Scientist: The target is DNA polymerase III subunit chi.

Target sequence: MPDIWFYHLEKTPLPQVLPDLLEKVVQKGWRAYIHGHEDDKIDTLNAELWTYNPAAFLAHGKEGDELAPRQPILMGTSGVMVNKPEVYVSVSPIDMPDISTTERCMVVFEGADTDHLAWARSQWKRLKGESLELAYWKQNAQGRWEKIQ

Starting binder: MSKEELKEELSKAVKLAVDAYEKGDEKKYAGSLTYLEVRLYQLRRNPDVSSKFIKEVSEELIKEFGSYPEVVKILRQ

Modelled complex:
Amino acid sequence: MPDIWFYHLEKTPLPQVLPDLLEKVVQKGWRAYIHGHEDDKIDTLNAELWTYNPAAFLAHGKEGDELAPRQPILMGTSGVMVNKPEVYVSVSPIDMPDISTTERCMVVFEGADTDHLAWARSQWKRLKGESLELAYWKQNAQGRWEKIQ
Amino acid sequence: MSKEELKEELSKAVKLAVDAYEKGDEKKYAGSLTYLEVRLYQLRRNPDVSSKFIKEVSEELIKEFGSYPEVVKILRQ
Repeated sequence: MPDIWFYHLEKTPLPQVLPDLLEKVVQKGWRAYIHGHEDDKIDTLNAELWTYNPAAFLAHGKEGDELAPRQPILMGTSGVMVNKPEVYVSVSPIDMPDISTTERCMVVFEGADTDHLAWARSQWKRLKGESLELAYWKQNAQGRWEKIQ
Repeated sequence: MSKEELKEELSKAVKLAVDAYEKGDEKKYAGSLTYLEVRLYQLRRNPDVSSKFIKEVSEELIKEFGSYPEVVKILRQ
């Protein structure tokens, strides 16, 4: 079972935070799967990663594409991790697939989205009772990550 | 996409693979080579990216990293 890290975003929206997290994954030679609840969310994130920084270390694609099994960063709604990632990233309040083959699970949510926040808190309570390695990270006023728990 | 931006990203990918190879980190080496291969595949099919710049950057990297045959093979695809 992976370490499970919750990332509570405050002032910086998800598309501005996700590239930095993903570059660190790829710099390890690792792969990520990004799990969102519907195609519109995935298409929006895909477009935003594409425009972030052309020289960024962020080769990525969507599930269903020809390269999906080989993508360093794969994005989809199915939760079927065909690229065999070390990192699973939840960006929506949806049930997780079997993540037992991963090294890390990242649950990323915006505090201003009250439904997503409530869902993330319920996942934290459930998972904390299961003898898992959990961490809770929150952005401070300067946009830096601080471990709260 | 400028030639300088292409060189920056592709150089990072090649250097990551080379560093992993020299340290004997087989998993990181394989992952870094796959990154390079997938990224070049995407760039070569992107009409907004100059095929001339891709060729020039690839040749510059082959000159610098010519002693790494798996890296050279990917850059010549």

All structures and binding effects here are computed, not measured.

In the first trial, binder R39, on helix 2, starts out against target A59. Can you tell me whether R39Y improves predicted affinity?

Colleague: No, predicted affinity drops, so the starting design stays. The tyrosine touches target F57 as well as A59, while helix 1 loses contacts with target P54, A55 and F57. In this setting, those losses may outweigh the gains.

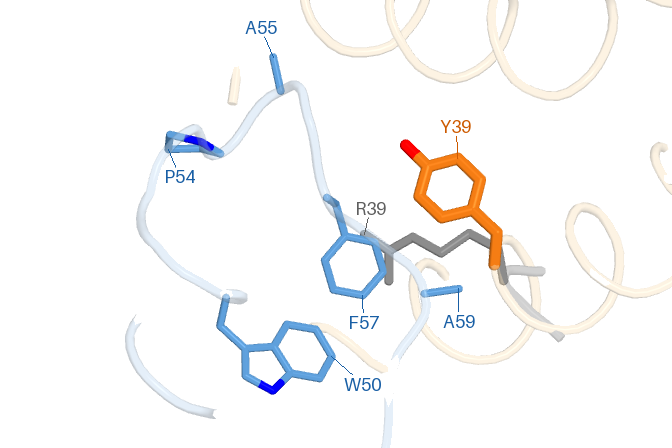
R39Y near target F57 and A59, with the old side chain gray, the new one orange and target residues blue. In every panel, a dashed line is a polar contact in that particular model; the discussion ignores those that don't recur across predictions.

Scientist: Binder Q42 hydrogen-bonds to the backbone of target H60. Is the Q42N variant predicted to bind more tightly than the current lead?

Colleague: No, far less tightly. Asparagine keeps the amide on a shorter side chain, but this variant can't be placed reliably on the target, so there are no contacts to explain the loss.

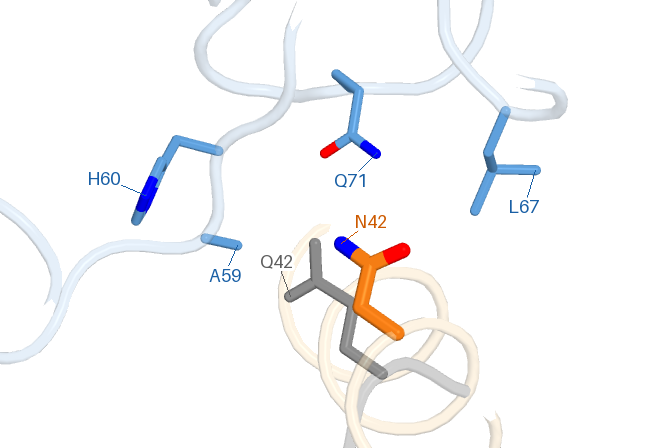
Q42N with target H60, L67 and Q71.

Scientist: Binder E8 touches target A55, and binder E37 forms a salt bridge with target R70. What happens if we go with E8W and E37W?

Colleague: Predicted binding gets much weaker. The tryptophans touch the same partners, but the salt bridge goes, and binder E5 leaves target P54. Losing the charge pair is a plausible cause, though neither mutation is tried alone.

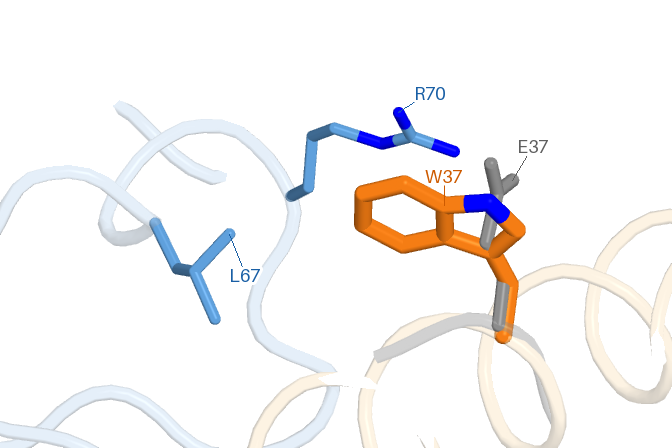
E37W with target L67 and R70.

Scientist: Binder G31, on helix 2, only grazes target G29. Explain briefly how G31R changes binding.

Colleague: It greatly boosts predicted binding and gives us a new lead. The arginine forms a salt bridge with target E86 and hydrogen-bonds to the backbones of target G29 and K84. Reaching these partners apparently outweighs lying against the target's own positively charged R31.

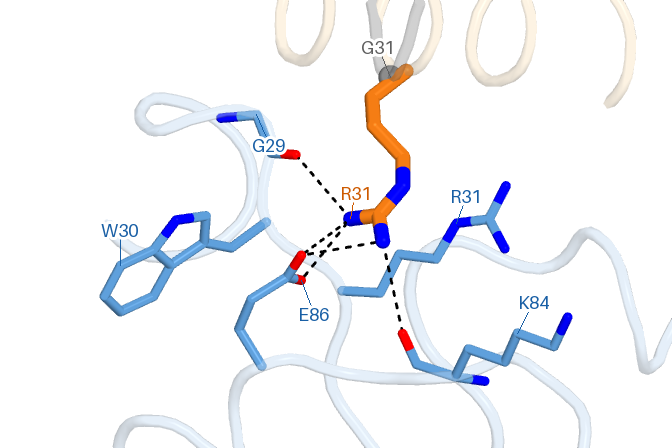
G31R with target G29, R31, K84 and E86.

Scientist: Binder M1 touches target P54, binder A13 meets target F57, and binder R39 now lies against target W50 and A59. Do M1F, A13V and R39V together improve predicted affinity?

Colleague: No, it drops. Binder F1 finds target F57, but V13 has no lasting contact, and V39 only brushes target F57 and A59. Valine may be too short at position 39, and it generally suits helices less well, but the effects can't be separated.

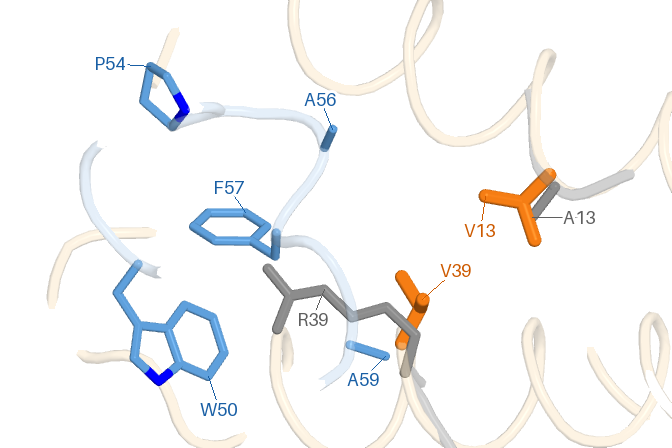
R39V and A13V with target W50, F57 and A59.

Scientist: Binder E9, on helix 1, rests against target A55. Is the E9S variant expected to bind more tightly than the current lead?

Colleague: No, less tightly. The serine only skims target A55 and F57, so in this design it seems to give up packing without a compensating interaction.

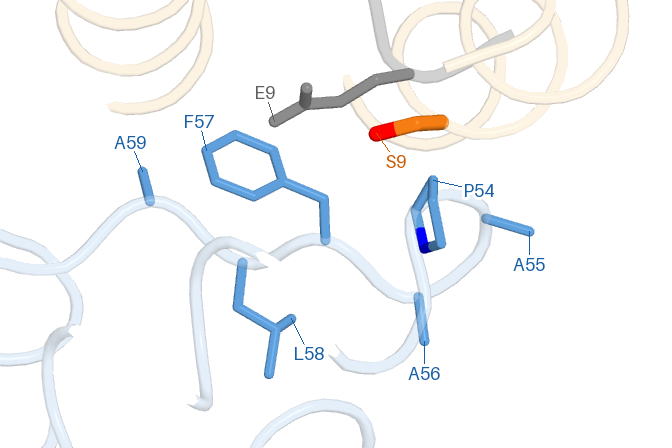
E9S with target A55, A56 and F57.

Scientist: Binder T34 sits against target R70. What happens to binding with T34D?

Colleague: Nothing really; the prediction is roughly unchanged, and the current lead stays. The aspartate forms salt bridges with target R31 and R70. Perhaps they merely repay the cost of pulling charged groups away from water.

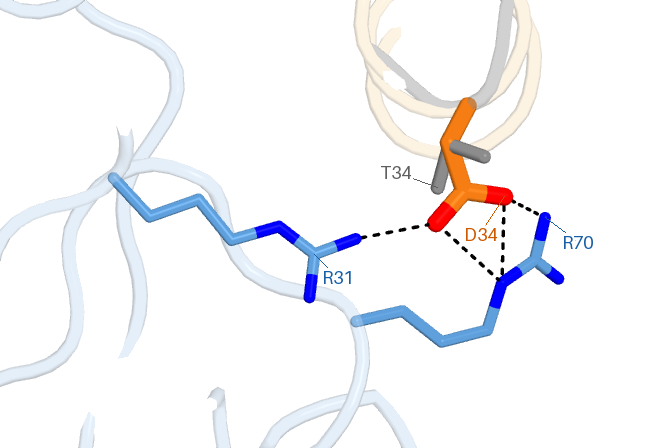
T34D with target R31 and R70.

Scientist: Binder K12 touches target F57, while binder T34 and V38 both meet target R70. How do K12V, T34E and V38I change binding?

Colleague: They sharply erode predicted binding. Binder E34 pairs with target R31 and R70, and I38 touches target L67 and R70. However, V12 makes only faint contact, with target A55, and binder R31 loses its hydrogen bond to target K84. Lost packing at position 12 or extra bulk at 38 could be responsible.

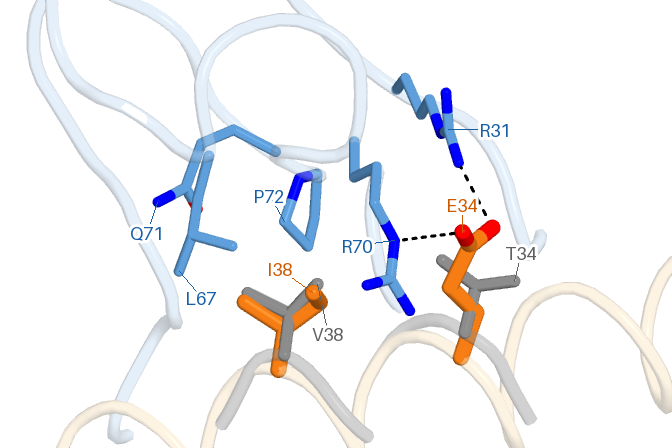
V38I and T34E with target R31, L67 and R70.

Scientist: Binder Y35 nestles among target V26, F57, A59 and P72, hydrogen-bonding to the target backbone at L58 and A59. Binder R39 touches target W50 and A59. Can you tell me whether Y35W with R39Y improves affinity?

Colleague: No, predicted affinity drops steeply. Binder Y39 lies along target A55 to F57 and hydrogen-bonds to the A55 backbone. Binder W35 keeps most of the old packing but loses the backbone hydrogen bonds, suggesting that the tyrosine hydroxyl matters there. Binder Y41 also loses its bond to target E66.

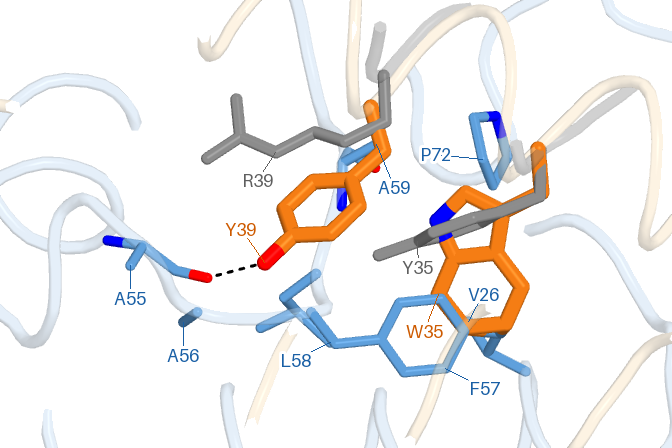
Y35W and R39Y with target V26, A55, F57 and P72.

Scientist: Binder Y35 occupies that same niche, with E8 against target A55 and E37 paired with target R70. Is a variant with E8D, Y35Q and E37R predicted to bind more tightly?

Colleague: No, far less tightly, and no dependable bound arrangement emerges. Removing the aromatic ring and placing a positive charge by target R70 could each hurt, but that is inference from chemistry alone.

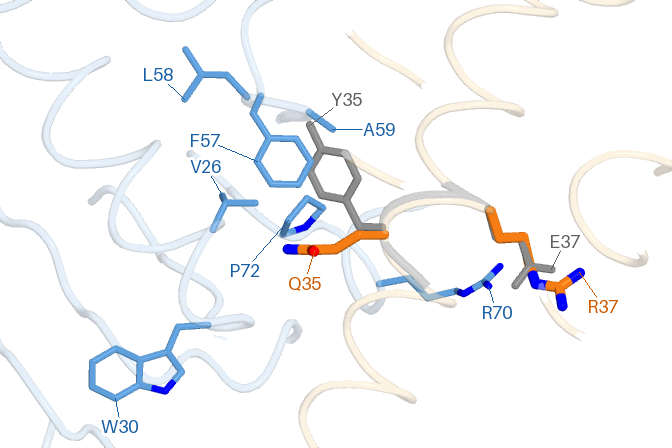
Y35Q and E37R laid onto the earlier design's pose, with target V26, F57, R70 and P72.

Scientist: Binder T34 still touches target R70, and binder R39 touches target W50 and A59. What happens if we combine T34E and R39Y?

Colleague: Predicted binding improves, and both join G31R in the current lead. The glutamate forms salt bridges with target R31 and R70. The tyrosine covers target A55, A56 and F57 and hydrogen-bonds to the A55 backbone, while binder E9 gains a bond to the target F57 backbone. Charge pairing and aromatic packing may complement each other here. Both mutations appear in earlier losing variants, so their surroundings seem to matter.

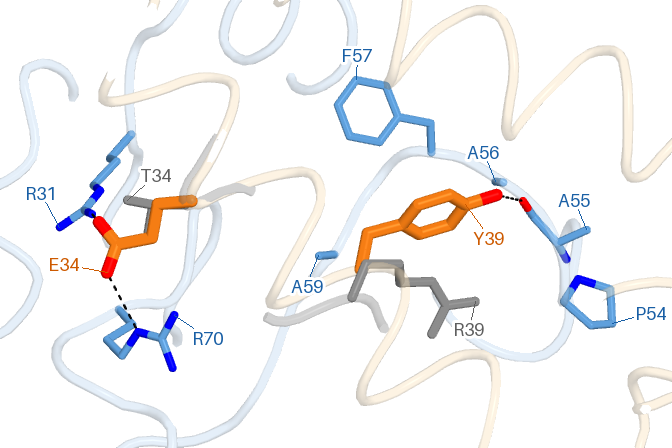
R39Y and T34E with target R31, A55, F57 and R70.

Scientist: Binder V38 leans on target R70. Explain how V38A changes binding.

Colleague: It severely erodes predicted binding. The alanine scarcely reaches target A59 and Q71, and binder E34 loses its salt bridge to target R70. Valine may help hold that arginine in place for the glutamate, one helical turn away.

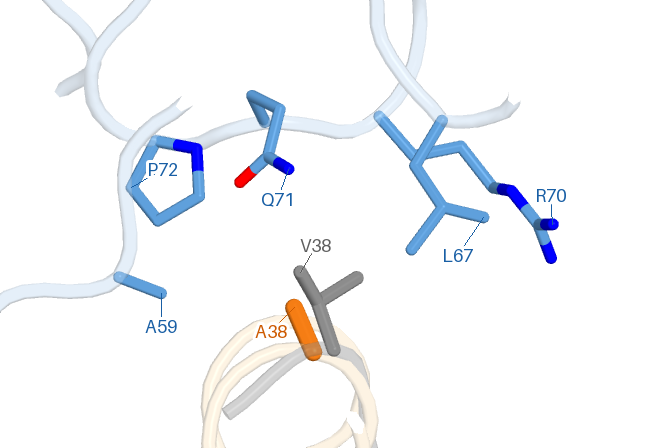
V38A with target A59, R70 and Q71.

Scientist: Binder A13 touches target F57. Binder K28 lies against target K28 and G29 and hydrogen-bonds to the target Q27 backbone. Do A13M and K28W improve affinity?

Colleague: No, computed affinity falls a long way. The methionine finds no stable partner, and the tryptophan keeps only target G29. Binder E9 and L16 also lose their hold on target F57. Either bulky replacement might unsettle the fit.

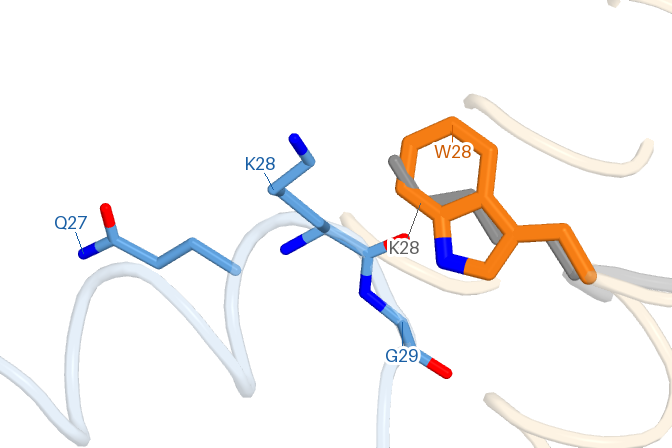
K28W with target Q27, K28 and G29.

Scientist: Binder E9 touches target A55 and A56 and bonds to the backbone of target F57, a residue binder A13 also contacts. Binder Q42 meets target W50 and L67 and hydrogen-bonds to target Q71 and the H60 backbone. Is a variant with E9S, A13G and Q42N predicted to bind more tightly?

Colleague: Yes, more tightly, and it becomes the current lead. Binder S9 makes a backbone-to-backbone hydrogen bond with target A55, while G13 hardly meets target F57. Binder N42 keeps the hydrogen bonds and the target W50 contact. Binder M1, E5 and E8 gain contacts with target W50, P54 and A55, respectively.

E9S and Q42N each weaken predicted binding alone in earlier designs. The smaller residues may together let this binder settle differently, but none can take sole credit.

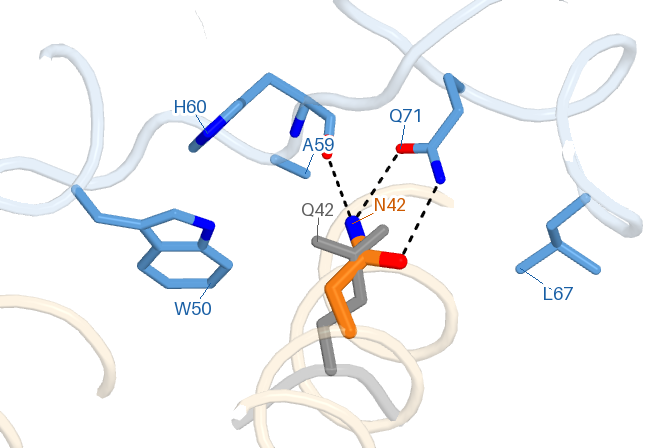
Q42N with target W50, H60 and Q71.

Scientist: Binder E34 pairs with target R31 and R70, and binder V38 touches target L67, R70 and Q71. Binder Y41 rests on target L67 and hydrogen-bonds to target E66. What happens with E34D, V38F and Y41W?

Colleague: Modelled binding gets much weaker. The aspartate pairs only with target R70. Both new rings touch target L67, but the bond to target E66 disappears, as does binder N42's bond to target Q71. The added bulk probably can't make up for the lost polar contacts.

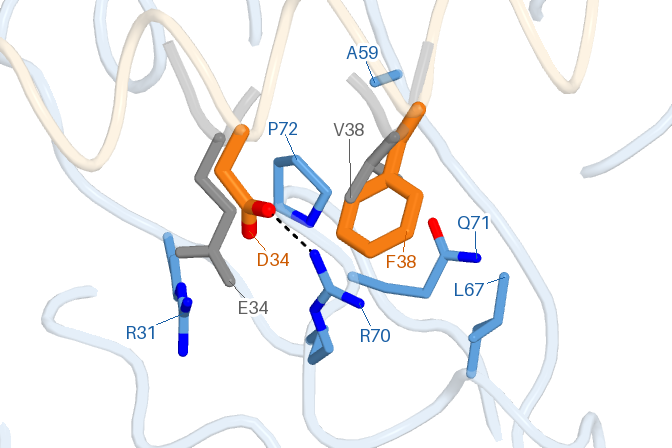
V38F and E34D with target R31, L67, R70 and Q71.

Scientist: Binder S9 sits against target A55, with their backbones hydrogen-bonded. How does S9K change binding?

Colleague: It erodes predicted binding. The lysine touches target P54 and bonds to the target backbone at W50, N53 and A56, but the A55 bond goes, and binder M1 leaves target W50. Bonds from a flexible side chain may be worth less than the close backbone fit they replace.

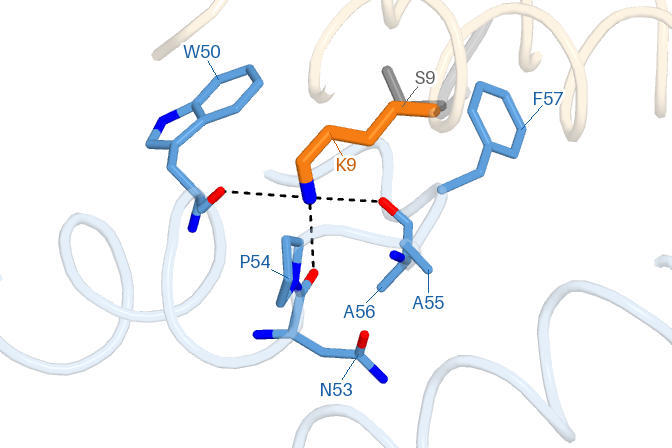
S9K with target W50, N53, P54, A55 and A56.

Scientist: Binder S9 holds target A55, binder G13 grazes target F57, and binder Y39 lies against target W50, F57, L58 and A59. Can you tell me whether S9K, G13A and Y39F improve affinity?

Colleague: No, predicted affinity drops sharply. The lysine bonds to the target backbone at N53, P54 and A56 instead of A55, and the alanine touches target F57. The phenylalanine keeps only target F57 and A59, and binder K12 loses its salt bridge with target E23. Helix 1 may sit less favorably, though the blame can't be apportioned.

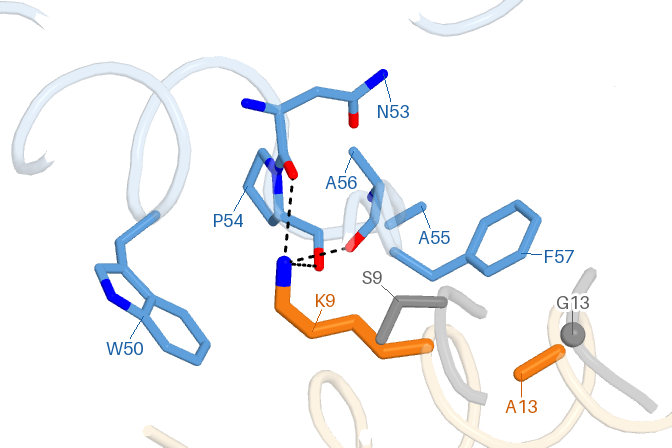
S9K and G13A with target N53, P54, A56 and F57.

Scientist: Which design comes out best overall?

Colleague: The one carrying E9S, A13G, G31R, T34E, R39Y and Q42N. It is predicted to bind far better than the start, with a confidently modelled interface.

Final sequence: MSKEELKESLSKGVKLAVDAYEKGDEKKYARSLEYLEVYLYNLRRNPDVSSKFIKEVSEELIKEFGSYPEVVKILRQ

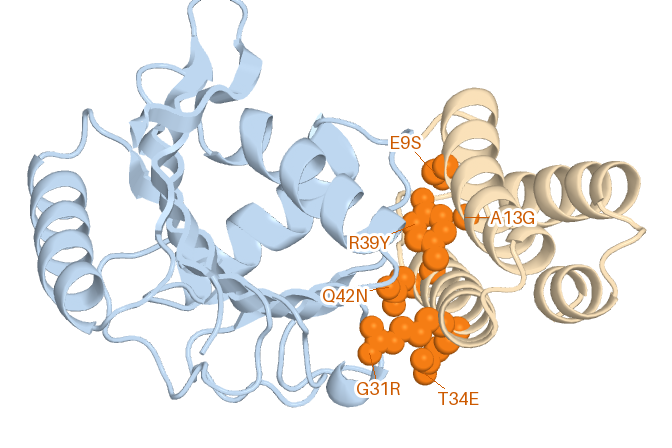
The whole final complex, with the target pale blue, the binder pale orange and side chains that differ from the start as orange spheres.

Scientist: So what does this target want from a binder?

Colleague: The predictions favor an interface carried mainly by helix 2. Arginine at binder position 31, reaching target E86 and the G29 backbone, is the clearest single gain. Glutamates at binder 34 and 37 pair with target R70, the former also with target R31, and a medium-sized hydrophobic valine at 38 appears to support that arrangement.

They also favor tyrosines at binder 35 and 39 around target F57, another at 41 bonding to target E66, and an amide at 42 for the target H60 backbone. On helix 1, small residues at 9 and 13 do well in combination with binder N42.

The predictions discourage shrinking binder V38 or putting lysine at 9. Combinations that replace binder Y35, remove the acid at 37, or add bulk at 13 and 28 also fare badly. Extra contacts alone don't guarantee better predicted binding, and a mutation that loses by itself can still belong in a better design.